Researcher: The target is 5-formyltetrahydrofolate cyclo-ligase from Bacillota.

Its sequence is: MSKNELRKNVIAGRNAMPLHQIEATSAAIADKVLALPEYIRATTVMAYVDFRNEVQTAFINKSILQQGKRLVVPITDVANKKLIPSQVIHFPNDLTPGTWGILEPKPECVRPVEPGEIDLVIIPGVAFDTAGNRLGYGGGFYDRFLLRIRKDATLVSLAFELQVRPNVYPGEYDVPIHILITEDRVLDFRPKC

The starting 94-residue minibinder is: GYLSDEEMEAYFDQLAEILSNAKKSGKFSKAQANSVLFLFVLLANELGFTKSEIRKLFKILKEELKFGDVTDEELEKMFNEALEAVEEAEEEEN

Folding the sequences together gives this model.
Amino acid sequence: MSKNELRKNVIAGRNAMPLHQIEATSAAIADKVLALPEYIRATTVMAYVDFRNEVQTAFINKSILQQGKRLVVPITDVANKKLIPSQVIHFPNDLTPGTWGILEPKPECVRPVEPGEIDLVIIPGVAFDTAGNRLGYGGGFYDRFLLRIRKDATLVSLAFELQVRPNVYPGEYDVPIHILITEDRVLDFRPKC
Amino acid sequence: GYLSDEEMEAYFDQLAEILSNAKKSGKFSKAQANSVLFLFVLLANELGFTKSEIRKLFKILKEELKFGDVTDEELEKMFNEALEAVEEAEEEEN
Repeated sequence: MSKNELRKNVIAGRNAMPLHQIEATSAAIADKVLALPEYIRATTVMAYVDFRNEVQTAFINKSILQQGKRLVVPITDVANKKLIPSQVIHFPNDLTPGTWGILEPKPECVRPVEPGEIDLVIIPGVAFDTAGNRLGYGGGFYDRFLLRIRKDATLVSLAFELQVRPNVYPGEYDVPIHILITEDRVLDFRPKC
Repeated sequence: GYLSDEEMEAYFDQLAEILSNAKKSGKFSKAQANSVLFLFVLLANELGFTKSEIRKLFKILKEELKFGDVTDEELEKMFNEALEAVEEAEEEEN
């Protein structure tokens, strides 16, 4: 099985989930995110805005603002093949659909943030194993972005259990995550020592 | 979907290069517009977008990119040809 065959298989499974199940499991995942010590300590949190039946992040993003933390969301700069982290003050009112249909800051609401200011990144993906590997959507945007953040920033991914797979075909240049949260569990891949 | 990660990366690089050059020049040639639309459809399909979703994204792309001297009718034709080409490639893969 190739990476692309795995992506199609997982996305088809995710698309088959009823909306009420997506909402309920996303809520359970959000509760686990908000309880993480790394989240509680974080001042600046970058989080994706969900699209196409991903784990929903709206409650997490509202909670970041309500708790006095700085919410940062990605802008996809296709021409320069990079993510631009941008602060959001009014969620979701500062946002509009971008090139791929994902909500991004309106042009007048772009507030760039230096990657070194981010304490915790909530990272999307298609599939995840139980060793910290992530299969993304194939553009390399997050893998390139994650090279620019602070070394001690916490990397968290959210997934439904159906996205957890035995092999995600990790490559040499893929950046592993620290914590994976599903509706059933919190997996920490960092060495205890 | 049949692209390797290296092919996906290469196609994103091509798309980025064309968009960057068009930003500097202020317009697309007909050949550049055709390449952008093909790469957009190919990459959207590999990202798991449906045909209906890709058509909605095409409407956004037309407004944002301002394809210059290329007419809306020409863009619609290029887009439909790209959809057919990607669909035919998937059928051959199966």

Where does it sit?

Modeller: Across a site that includes the target's basic Lys8, Arg52 and Lys81 and aromatic Phe51, Trp100, Tyr137 and Phe141. All structures and binding changes here are computed predictions, not measurements.

Researcher: The first candidate is F12W+E64H. Binder Phe12 rests against target Gly139 and Phe141, and binder Glu64 hydrogen-bonds to target Thr99. Does it bind more tightly than the start?

Modeller: Yes, far more tightly in the prediction, and it becomes the current lead. Trp12 additionally reaches target Val78, Trp100 and Gly138. His64 lies against target Gly98 and Thr99 and hydrogen-bonds to the Pro97 backbone. Binder Glu46 gains a salt bridge to target Lys8, while binder Asp5 loses its bridges. The new rings probably bury more surface, but neither substitution can be credited alone.

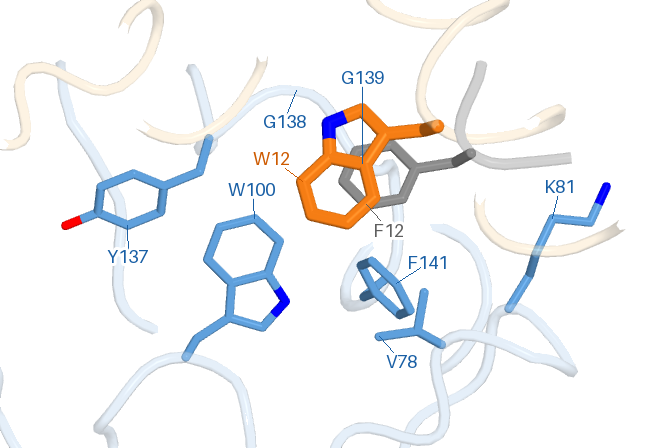
F12W, old side chain gray and new orange, with target residues in blue, including Val78, Trp100 and Phe141. In every panel, a dashed line is a polar contact in that particular model; the discussion ignores those that don't recur across predictions.

Researcher: Binder Glu46 bonds with target Asn4 and Lys8, and His64 with the target's Pro97 backbone. Say we make E46Q+H64N: gain, loss or no real change?

Modeller: No real change is predicted, so the lead stays. Gln46 keeps the hydrogen bond to target Asn4 without the salt bridge, and Asn64 trades packing for another backbone hydrogen bond, to target Gly98.

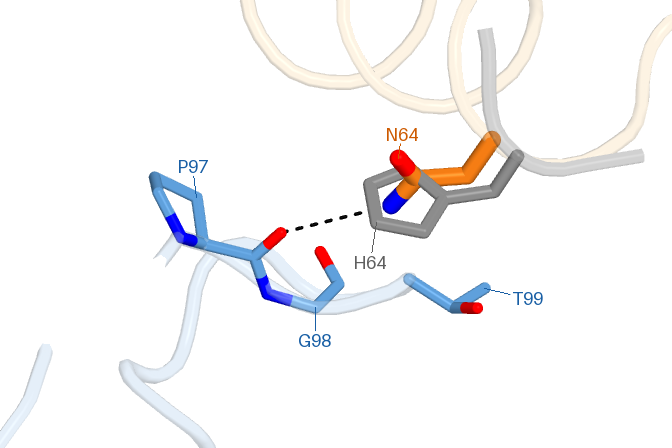
H64N beside target Pro97, Gly98 and Thr99.

Researcher: Binder Lys23 has no stable contact. Does K23R lose affinity?

Modeller: No, predicted affinity is preserved, and the lead stands. Arg23 forms a salt bridge with target Asp77, perhaps too exposed to water to add much.

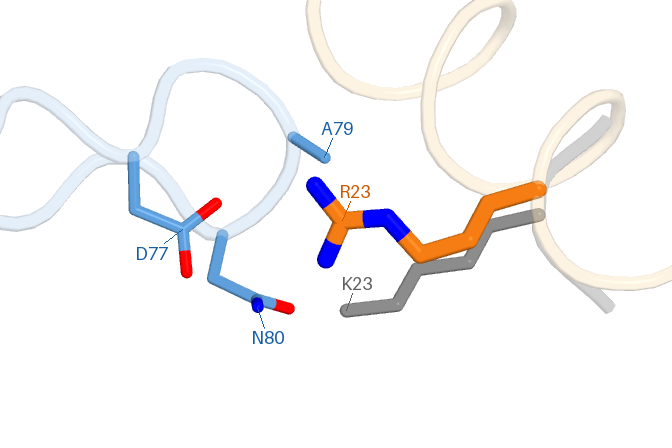
K23R near target Asp77, Ala79 and Asn80.

Researcher: Gly48, in a binder loop, makes a backbone hydrogen bond to target Arg52. Would G48L outcompete the current lead?

Modeller: Plausibly it would: predicted binding improves, and G48L is carried forward. Leu48 keeps that bond and nestles against target Lys8, Ile11 and Ala12, apparently covering helix surface that glycine leaves bare.

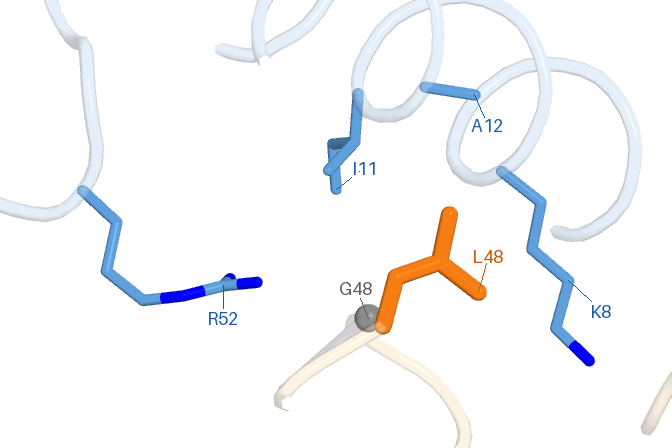
G48L with target Lys8, Ile11, Ala12 and Arg52.

Researcher: Binder Gly1 grazes target Lys8, and binder Phe49 lies against target Phe51 and Arg52. Does G1W+F49E bind more poorly, as my colleague thinks?

Modeller: Yes, it is predicted to bind far more poorly, and is dropped. The variant cannot be placed reliably, so its contacts are unknown. Replacing a packed ring with a charge may be costly, but G1W could also contribute.

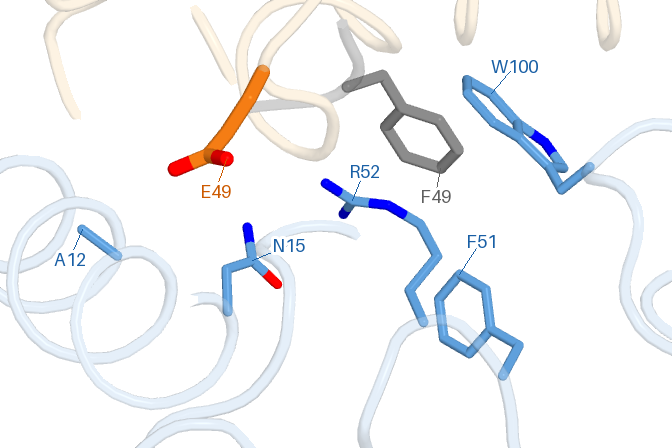
F49E laid onto the earlier design's pose, near target Phe51, Arg52 and Trp100.

Researcher: Binder Glu53 forms a salt bridge with target Arg52. What is the expected outcome of E53W?

Modeller: Likely greatly impaired, so Glu53 stays. Trp53 only brushes target Phe51 and Arg52, and binder Met8 loses contact with target Asn4. The ring seems to sacrifice a charge pair for very little packing.

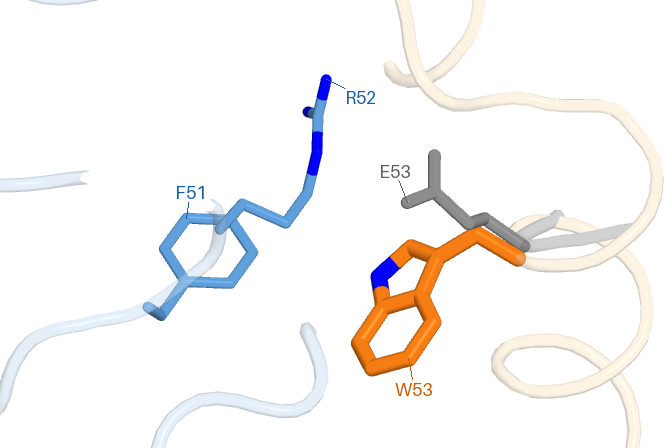
E53W beside target Phe51 and Arg52.

Researcher: Binder Ala44 just reaches target Trp100. Binder Leu47 leans on target Tyr137 and makes a backbone hydrogen bond to Arg52. Does A44L+L47N bind more tightly than the lead?

Modeller: No, far less tightly as modelled, and neither is kept. Leu44 presses against target Trp100, while Asn47 retains the backbone bond but leaves target Tyr137. Lost hydrophobic contact is a plausible cause, though crowding by Leu44 is also possible.

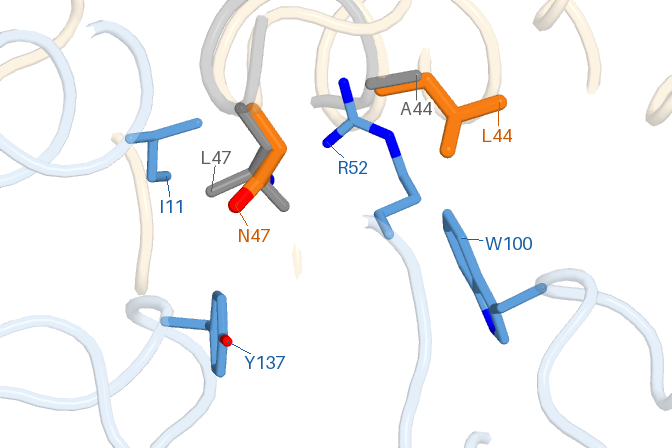
A44L+L47N with target Ile11, Arg52, Trp100 and Tyr137.

Researcher: Binder Glu46 still bonds with target Asn4 and Lys8. With E46Y, is there a gain, a loss or no real change?

Modeller: A predicted loss, so the lead is unchanged. Tyr46 merely skims both residues, and binder Met8 again parts from target Asn4. Since the Gln46 candidate manages without the salt bridge, I suspect the bulky ring fits poorly.

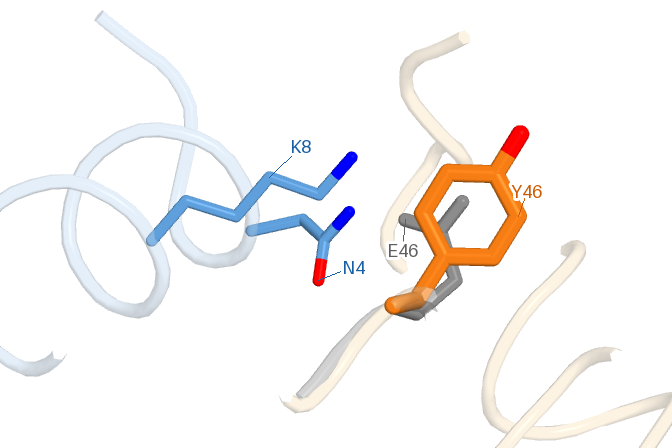
E46Y near target Asn4 and Lys8.

Researcher: Does E46L, replacing that same glutamate, lose affinity?

Modeller: No, computed affinity holds, and the lead keeps Glu46. Leu46 hardly meets target Lys8, while binder Ser4 gains a backbone hydrogen bond to target Asn4. This suggests that glutamate's bonds are dispensable and tyrosine's trouble is its shape.

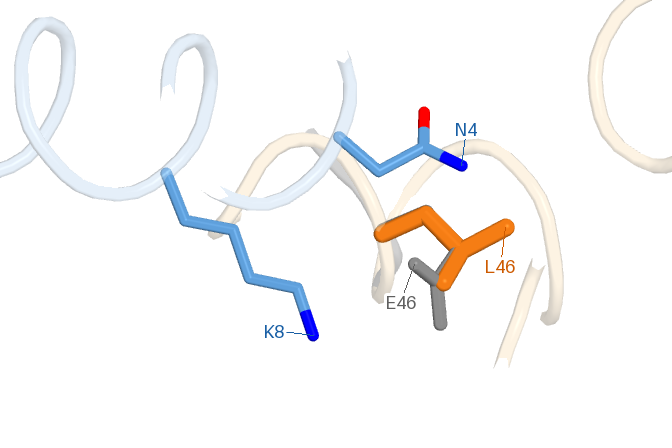
E46L near target Asn4 and Lys8.

Researcher: Back to binder Leu47, which contacts target Tyr137 and Arg52. Would L47E outcompete the current lead?

Modeller: No, it is predicted to lose by a wide margin and is set aside. Glu47 preserves the backbone bond but not the packing on target Tyr137. With no second substitution involved, this points to a need for a hydrophobic side chain here.

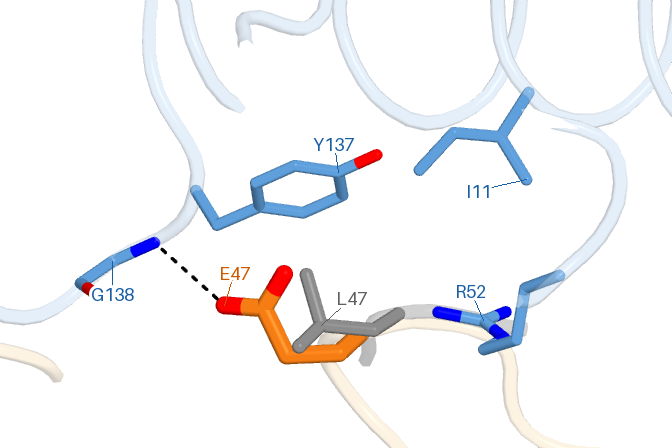
L47E among target Ile11, Arg52, Tyr137 and Gly138.

Researcher: F49W replaces the binder ring lying against target Phe51 and Arg52. My colleague expects poorer binding. Do you agree?

Modeller: No, it is predicted to bind more strongly and becomes the current lead. Trp49 keeps both partners and adds target Trp100, while binder Leu47 now meets target Ile11. The larger ring probably helps by spanning two target loops.

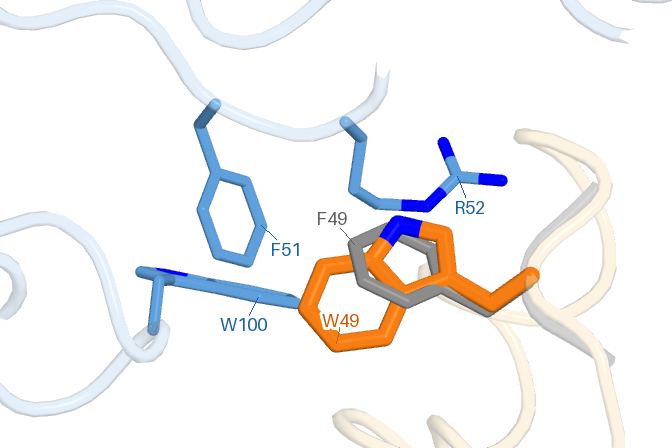
F49W with target Phe51, Arg52 and Trp100.

Researcher: Binder Lys56 makes no lasting contact with the target. What do you expect from K56D?

Modeller: Likely comparable binding, so it is not adopted. Asp56 makes none either, which presumably explains why reversing the charge matters so little.

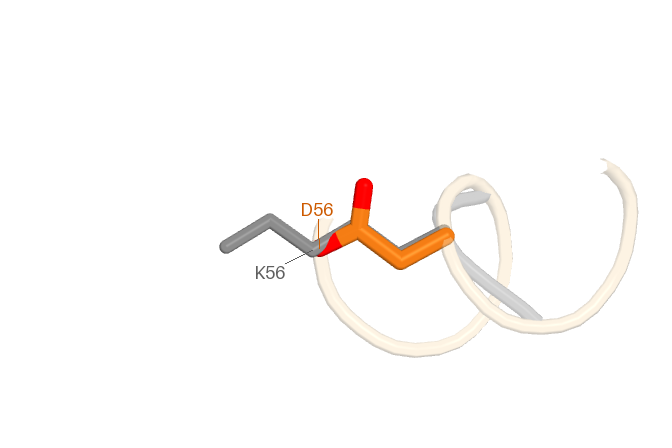
K56D, with no target residue close enough to draw.

Researcher: Binder Gly1 only grazes target Lys8. Does G1S bind more tightly?

Modeller: No, about as tightly by prediction, and Gly1 stays. Ser1 makes a backbone hydrogen bond to target Lys8, perhaps worth little at a flexible chain end.

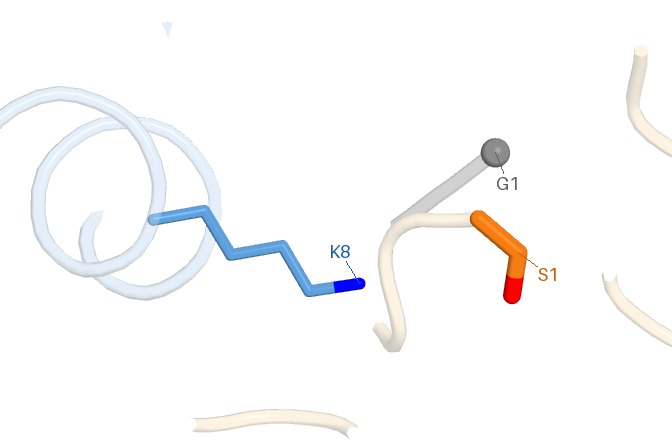
G1S beside target Lys8.

Researcher: Binder Leu43 sits against target Trp100. Suppose we make L43I: gain, loss or no real change?

Modeller: No real change in modelled binding, so Leu43 remains. Ile43 touches the same ring, which appears to accept either branching pattern.

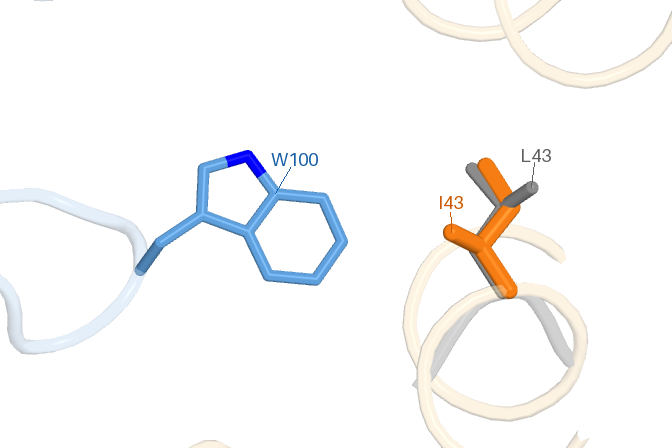
L43I beside target Trp100.

Researcher: Binder Met8 rests on target Asn4. Does M8Y lose affinity?

Modeller: No, it gains predicted affinity and is kept. Tyr8 lies against target Asn4 and Arg7 and hydrogen-bonds to the backbone of target Tyr137. Binder Ser4 and Glu9 gain hydrogen bonds, while binder Glu46 loses one and Tyr2 loses packing. Tyrosine probably suits this spot by offering both a ring and a hydroxyl.

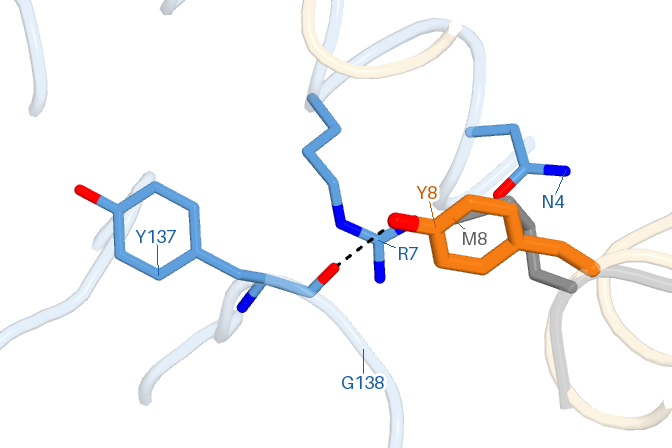
M8Y with target Asn4, Arg7, Tyr137 and Gly138.

Researcher: Which design is best overall?

Modeller: F12W+E64H+G48L+F49W+M8Y, which is predicted to bind far better than the start, with a confidently modelled interface.

Its sequence is: GYLSDEEYEAYWDQLAEILSNAKKSGKFSKAQANSVLFLFVLLANELLWTKSEIRKLFKILKEHLKFGDVTDEELEKMFNEALEAVEEAEEEEN

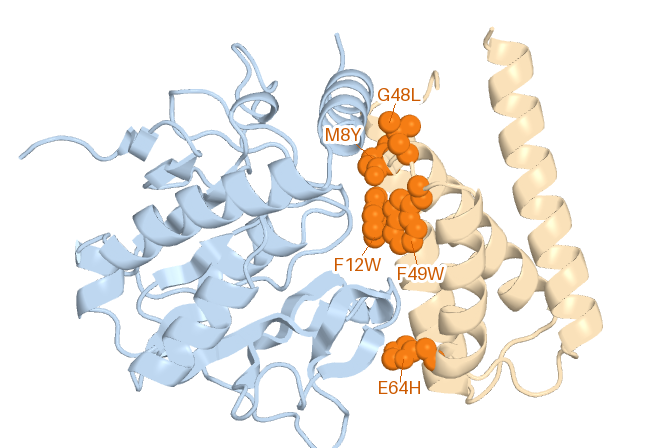
The final complex, target pale blue and binder pale orange, with side chains that differ from the start as orange spheres.

Researcher: What does this target want from a binder?

Modeller: The predictions favor a hydrophobic binder loop: Leu47 against target Tyr137, Leu48 against the target helix around Ile11, and Trp49 reaching target Phe51 and Trp100. Target Arg52 is held by that loop's backbone and by acidic binder Glu53. They also favor binder Tyr8, which both packs and hydrogen-bonds, and binder Trp12 with His64, supported only as a pair.

On the binder, they argue against polar residues at 47, bulky aromatics at 46 or 53 and, less certainly, an acid at 49. Extra polar contacts at positions 1 and 23 bring no predicted benefit.